# Minibinder design against a Bacteroides cell surface protein

The target is a cell surface protein from Bacteroides, and the sequence used may be a single domain of it. The site is made almost entirely of loops, which the 86-residue starting minibinder meets mainly with helices 2 and 3.

Target sequence: MLSINCKLTGNLIIPTGVTTIEMCAFAECNKLTGNLIIPEGVISVGELAFSNTYYVDGGSLTIPASIKIIGNSAFPSDLSPVYCKAVTPPDIDSGSFSNYSKLYVPLNCAEIYRNASGWNKFESIEEVEF

Starting binder: DYENELLKRIEELMKELERLAETDRDKRMFEGWKREIEREIKRALESGKEVEEKLERILKKQELIKKMLKMPEEEKERIMPKGAHQ

Co-folded model of the target and the binder:
Amino acid sequence: MLSINCKLTGNLIIPTGVTTIEMCAFAECNKLTGNLIIPEGVISVGELAFSNTYYVDGGSLTIPASIKIIGNSAFPSDLSPVYCKAVTPPDIDSGSFSNYSKLYVPLNCAEIYRNASGWNKFESIEEVEF
Amino acid sequence: DYENELLKRIEELMKELERLAETDRDKRMFEGWKREIEREIKRALESGKEVEEKLERILKKQELIKKMLKMPEEEKERIMPKGAHQ
Repeated sequence: MLSINCKLTGNLIIPTGVTTIEMCAFAECNKLTGNLIIPEGVISVGELAFSNTYYVDGGSLTIPASIKIIGNSAFPSDLSPVYCKAVTPPDIDSGSFSNYSKLYVPLNCAEIYRNASGWNKFESIEEVEF
Repeated sequence: DYENELLKRIEELMKELERLAETDRDKRMFEGWKREIEREIKRALESGKEVEEKLERILKKQELIKKMLKMPEEEKERIMPKGAHQ
């Protein structure tokens, strides 16, 4: 379980060993920069976990291979592209992301993501080698 | 039309959220969510693409915020950031 002080600025580093990012965990972190990297080992991201945040210059979002569940409104609209390292699309809500512009997935996984509920809302789904 | 109906519902729910935000923490959180939602509305309208679906997602976010604001204060203190109020 991870909850954090909302005065954080700069590049947010989430520690290894975290398995759950709770509801509203990073709300009010509105001076963040860089890319949001959800570390390997995180199984779930709660509703609104990164809502009420602001990435000043935008940036990418990386979702680990370990991910199983992403709650409604978990991520802000400021982050694009989204990189998802999971070979099997995790369960998500149709509103889990606020920016559905571009998604990158593992090699040979694009078609399963194009057919997965919620994920199929991404306007562009491409494959990359992680 | 349905787009205008959704915008009216978003505005009405925004007023309800404002009334539910009673503590200084809740009011600060509400102001942040309001700015976020206003950006999302503007972006949806300017895109002209899947506008109704985007507005429906905003309504769902507002309902989730409403649920959070209505939680007992003890539960909210465990969930919400512990920032400047320390």

The effect of each mutation is inferred from computed structures, so neither structures nor outcomes are measured. Each trial modifies the parent sequence, meaning the best design so far. Residues belong to the binder unless labelled as the target's.

## Trial 1: G32L/W33T/K61H

In helix 2, G32 grazes target N52 and W33 hydrogen-bonds to target S51. In helix 3, K61 rests against target S73. Predicted binding deteriorates sharply after G32L/W33T/K61H, and the parent stays.

The variant has no reliable placement on the target, so its contacts cannot be read. Crowding at position 32, loss of the indole and shortening of the lysine are all possible causes.

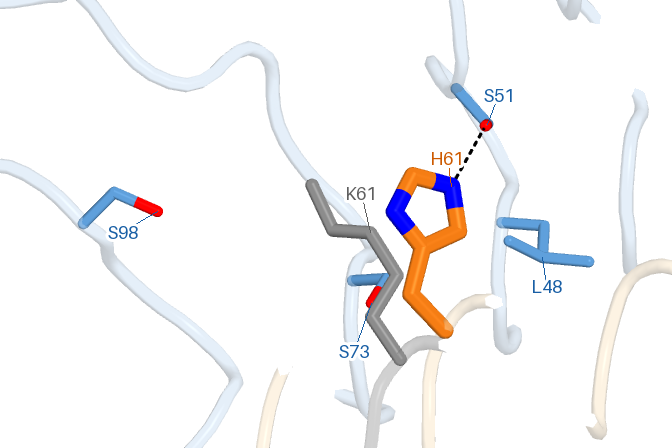
K61H with target L48, S51, S73 and S98; close-ups show the old side chain in gray, the new one in orange and target residues in blue. Dashes in these pictures mark polar contacts in a single prediction; the description keeps to bonds found in a majority of the models.

## Trial 2: E3I/M68W/G83A

M68 in helix 3 lies against target M23 and C24, while E3 and G83 make no lasting contact. The E3I/M68W/G83A variant is predicted to bind better and becomes the parent.

W68 sits on target C24, A83 brushes target C6, and I3 stays clear. E40 gains contact with target S77, while E36 loses its hydrogen bond to target S51. The indole may cover the nonpolar patch well, and alanine may steady helix 4, but their effects are not separated.

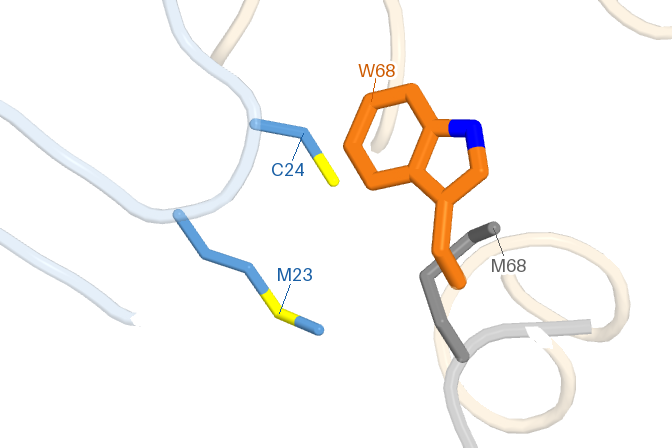
M68W with target M23 and C24.

## Trial 3: R28M/E36R/A83L

R28 forms a salt bridge with target E28, E36 hydrogen-bonds to the backbone of target N52, and A83 brushes target C6. Introducing R28M/E36R/A83L loosens the predicted grip, so the parent is kept.

The binder shifts. M28 keeps only uncharged contact with target E28, and L83 reaches target V18. R36 pairs with target E28 and hydrogen-bonds to target N52 and the backbone of target T53. These new bonds apparently do not offset the losses, which include the salt bridge from R43 to target D78.

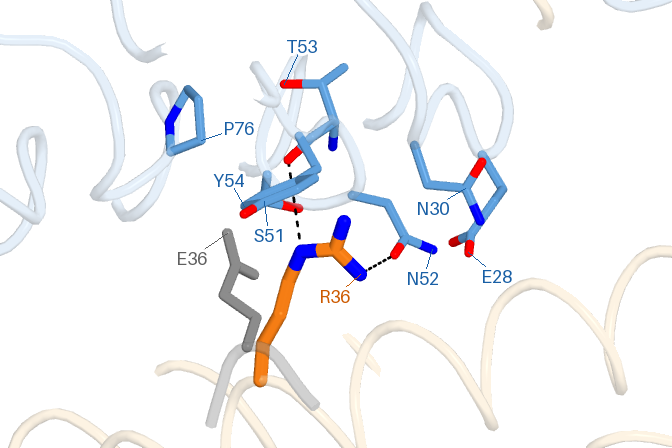
E36R with target E28, N30, S51, N52, T53, Y54 and P76.

## Trial 4: R25I/E50D/I65M

R25 leans on target E28, I65 lies against target L48, and loop residue E50 has no stable partner. For R25I/E50D/I65M, the computed result is a loss of binding relative to the parent, which stays.

I25 leaves the target, M65 only skims target L48, and D50 remains unengaged. W33 also loses target C24, and R39 its salt bridge to target D78. Looser nonpolar packing and one less positive charge beside target E28 could both contribute.

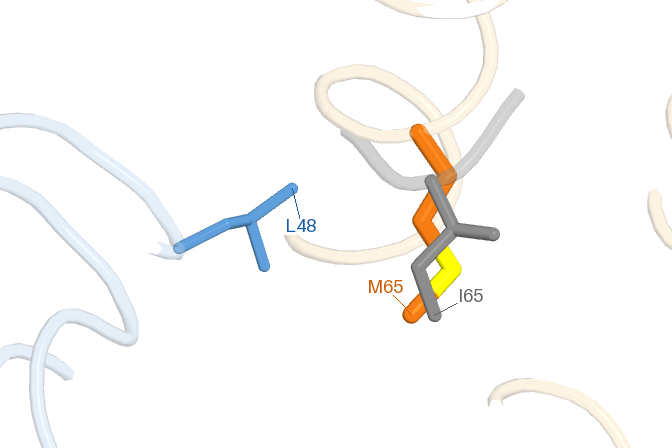
I65M with target L48.

## Trial 5: E53F/K60R/L64M

Along helix 3, E53 forms a salt bridge with target K121, K60 grazes target N72, and L64 nestles among target E47, L48 and N72. With E53F/K60R/L64M, predicted binding drops, and the mutations are discarded.

F53 lies against target S94 and K121, R60 hydrogen-bonds to target S94, and M64 keeps the leucine's partners. An aromatic ring may be a poor substitute for a charge pair, and flexible methionine may fit less snugly.

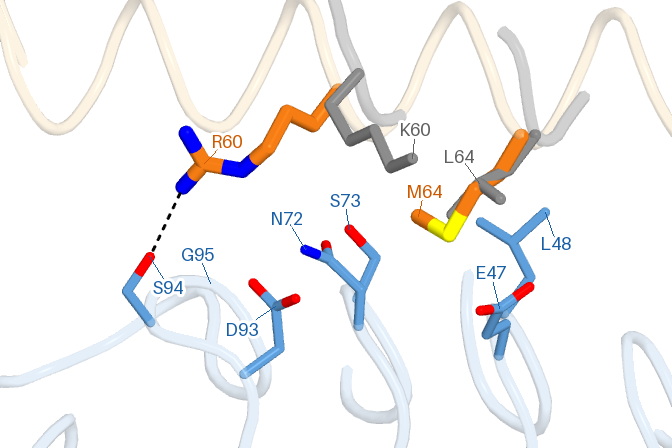
L64M and K60R with target E47, L48, N72, S73, D93, S94 and G95.

## Trial 6: M71K/M80L

Loop residue M71 lightly touches target M23, and M80 in helix 4 rests on target E28. Predicted binding improves after M71K/M80L, giving a new parent.

K71 keeps the light contact, while L80 skims target I4, C24 and A25. Nearby, R78 gains a salt bridge to target E22 and I79 settles against the same residue, although E40 loses target S77. The benefit may be indirect, through better seating of helix 4.

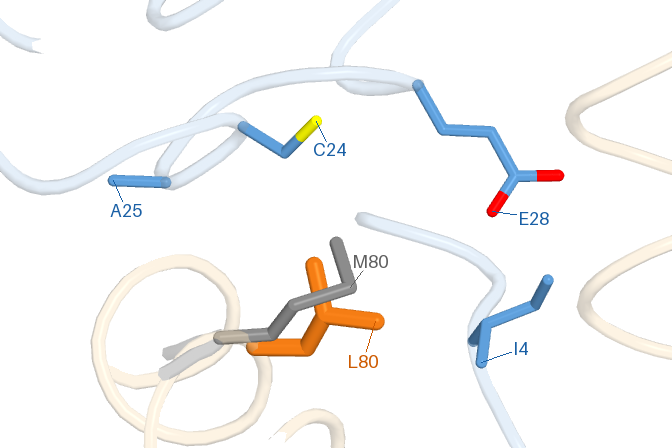
M80L with target I4, C24, A25 and E28.

## Trial 7: R28Q/K82R

In this parent, R28 only grazes target S3, I4 and E28, and K82 forms a salt bridge with target E22. The R28Q/K82R variant is expected to bind about as well, and the parent is unchanged.

Q28 makes no lasting contact, R82 moves onto target M1, and E53 loses its pairing with target K121. That these losses cost so little suggests that neither salt bridge is indispensable.

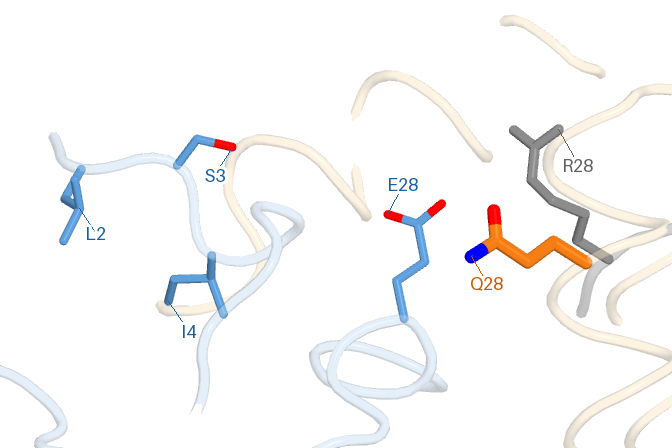
R28Q with target L2, S3, I4 and E28.

## Trial 8: D24G/E53D/L64I

D24 is off the interface, E53 pairs with target K121, and L64 contacts target E47, L48 and N72. Adding D24G/E53D/L64I weakens the modelled hold on the target, so the parent stays.

D53 and I64 keep the same partners and G24 has none. M29 gains target C24, but R78 loses its salt bridge to target E22. Glycine and β-branched isoleucine are less suited to helices, which may matter more than the small contact changes.

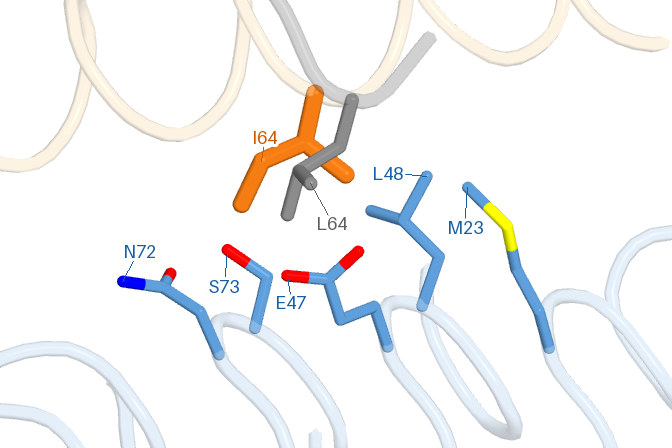
L64I with target M23, E47, L48, N72 and S73.

## Trial 9: R25Q/G32K

R25 brushes target L2, I4 and E28, and G32 sits just against target N52. For R25Q/G32K, the prediction is a large loss of binding, and the parent is retained.

Q25 rests on target E28 and K32 on target N52, but the binder shifts and I79 leaves target E22. Both replacements of G32 accompany large losses, suggesting that helix 2 has little room here, though neither is tested alone.

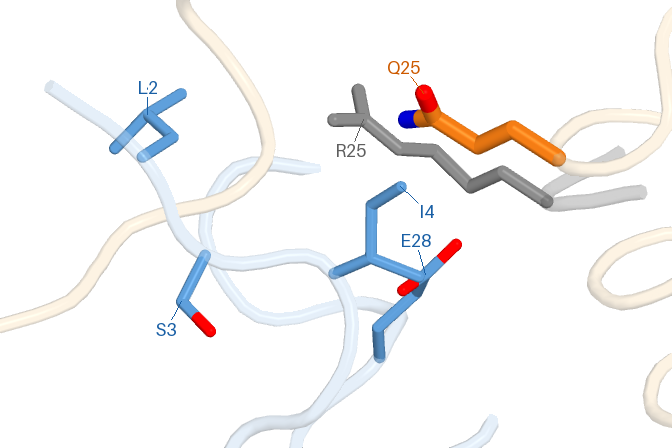
R25Q with target L2, S3, I4 and E28.

## Trial 10: R57K/K61R/L64M

R57 lies on target G95, close to the like charge of target K121. K61 contacts target S73, and L64 contacts target E47, L48 and N72. With R57K/K61R/L64M, computed binding falls steeply, so the parent stays.

The binder changes position. K57 loses target G95 yet remains near target K121, R61 only skims target L48, S73 and S98, and M64 keeps its partners. As with K61H, replacing the lysine accompanies a large loss, so its slender shape may matter as well as its charge.

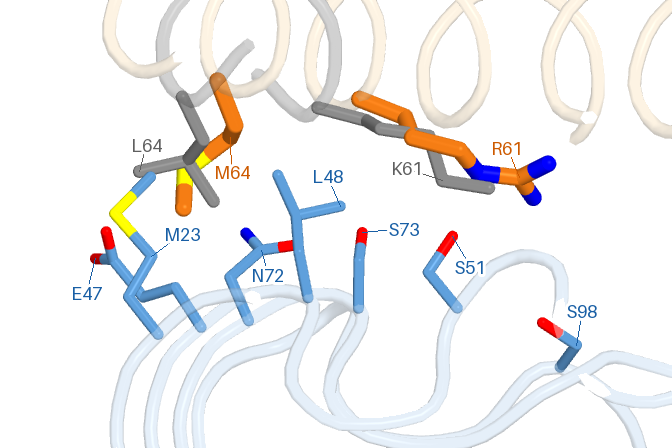
L64M and K61R with target M23, E47, L48, S51, N72, S73 and S98.

## Trial 11: M29A/E53G/A83V

M29 rests on target E28, E53 pairs with target K121, and A83 fits against target A25 and F26. Predicted binding deteriorates after M29A/E53G/A83V, and the set is dropped.

A29 makes a backbone hydrogen bond to target N52, while G53 and V83 lose contact. E36 gains hydrogen bonds to target S51 and S77, but the salt bridges from K67 to target E47 and from R78 to target E22 disappear. Valine may be too bulky for the alanine's spot, and glycine may loosen helix 3.

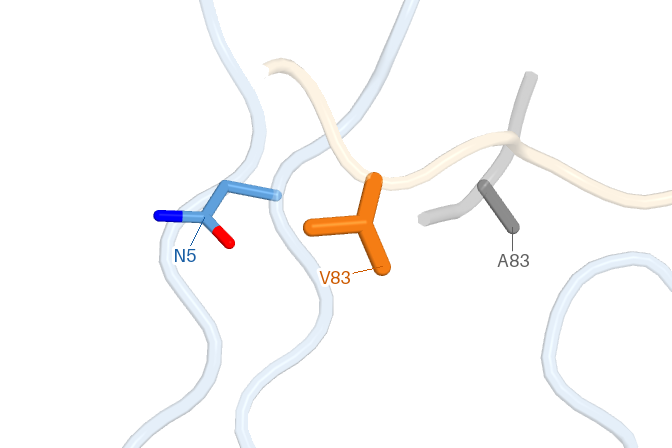
A83V with target N5, the old binder laid onto the new pose.

## Trial 12: R28K/E53K/A83F

R28 grazes target S3, I4 and E28, E53 pairs with target K121, and A83 lies against target A25 and F26. The R28K/E53K/A83F variant is predicted to bind worse, leaving the parent in place.

The binder moves, bringing K28 near the like charge of target K7. K53 has no partner, and F83 merely brushes target N5. Charge repulsion may contribute, and all three larger replacements of A83 accompany losses, consistent with limited space.

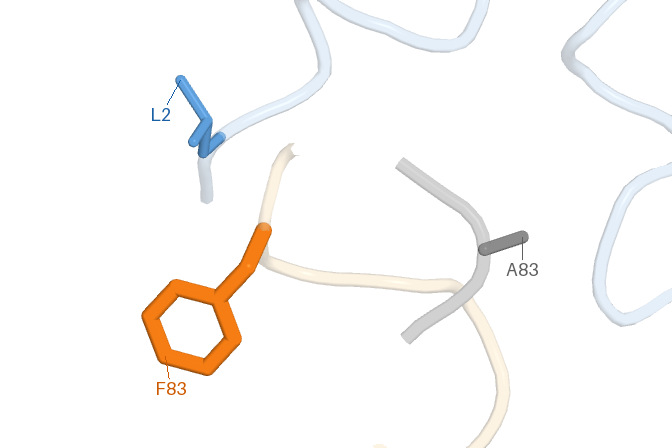
A83F with target L2, the old binder laid onto the new pose.

## Trial 13: D24L/R28I/Q86V

D24 and the terminal Q86 have no stable partners, and R28 lightly touches target S3, I4 and E28. Making D24L/R28I/Q86V loosens the computed grip, and the parent stays.

None of the new side chains holds a contact. R28Q gives up the same light contacts without evident cost, so contacts do not explain this result.

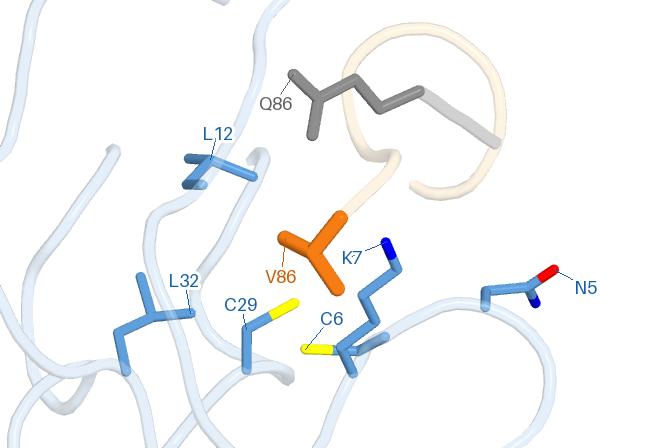
Q86V with target N5, C6, K7, L12, C29 and L32, the old binder laid onto the new pose.

## Trial 14: I41V/E77K/P81E

E77 in helix 4 rests on target L2, while I41 and P81 make no lasting contact. For I41V/E77K/P81E, the predicted result is a gain in binding, and the variant becomes the parent.

None of the new residues engages the target, but M29 gains target A27, K61 gains target L48, and Q86 reaches target V18. Removing proline may regularize helix 4, and K77 and E81 are spaced to pair along it. No single mutation can be credited.

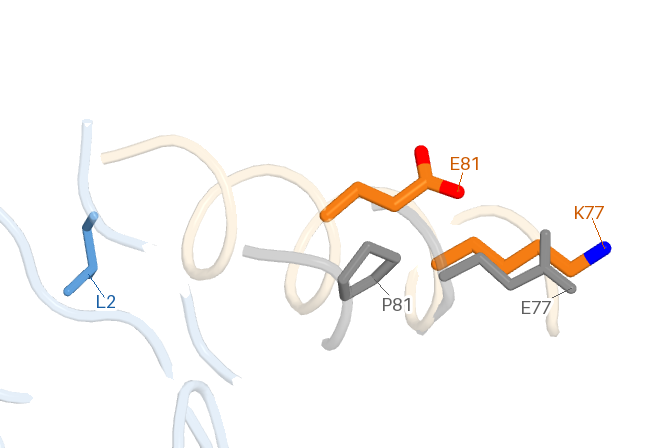
P81E and E77K with target L2.

## Trial 15: D1S/K8R

D1 at the N-terminus and K8 in helix 1 are both off the interface. With D1S/K8R, modelled binding holds steady, and the parent is kept.

S1 and R8 also make no contact, which probably explains the tolerance.

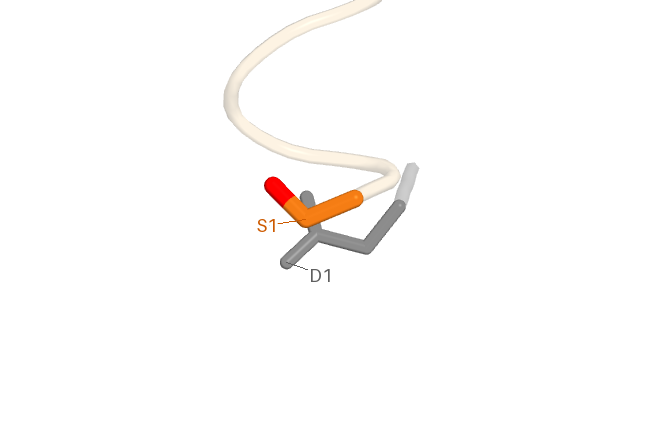
D1S, with no target residue close enough to draw.

## Trial 16: K8R/D24P/E50D

K8, D24 and E50 all lack stable target partners. Predicted binding remains comparable after K8R/D24P/E50D, and the parent stays.

The replacements remain unengaged. Proline is probably tolerated because position 24 lies near the start of helix 2. The result also makes E50D a less likely cause of the loss in trial 4.

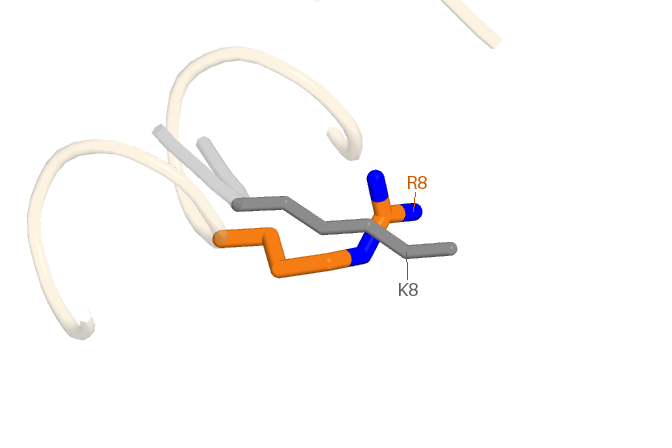
K8R, with no target residue close enough to draw.

## Final design

The best design comes from trial 14 and carries E3I/I41V/M68W/M71K/E77K/M80L/P81E/G83A. It is predicted to bind far better than the starting binder, with a confidently modelled interface.

Final sequence: DYINELLKRIEELMKELERLAETDRDKRMFEGWKREIEREVKRALESGKEVEEKLERILKKQELIKKWLKKPEEEKKRILEKAAHQ

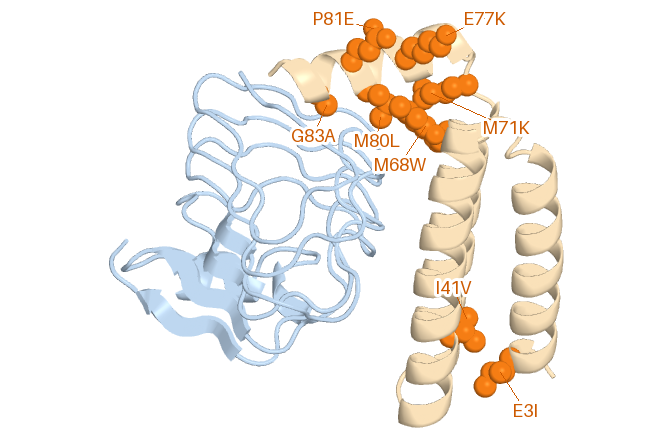
The final complex, with the target in pale blue, the binder in pale orange and side chains that differ from the start as orange spheres.

## What the predictions favor

The predictions favor a nonpolar center, with W33 and W68 over target C24, W68 also on target M23, and L64 and I65 on target L48. W33 adds a hydrogen bond to target S51, and K61 lies along target L48 and S73. Helix 4 extends the interface through I79 and A83 around target A25.

Around this center, positive side chains meet the target's acids: R25 and R28 at target E28, R43 at target D78, K67 at target E47, and R78 and K82 at target E22. Glutamates 36, 40 and 53 meet target N52, S77 and K121, respectively. Some of these pairings can be lost at little predicted cost.

The changes to avoid are enlarging G32 or A83 and replacing E53, K61 or L64, even conservatively. Each accompanies weaker predicted binding whenever tried, though always alongside other mutations. Positions 1, 8 and 50 tolerate the mild substitutions tested.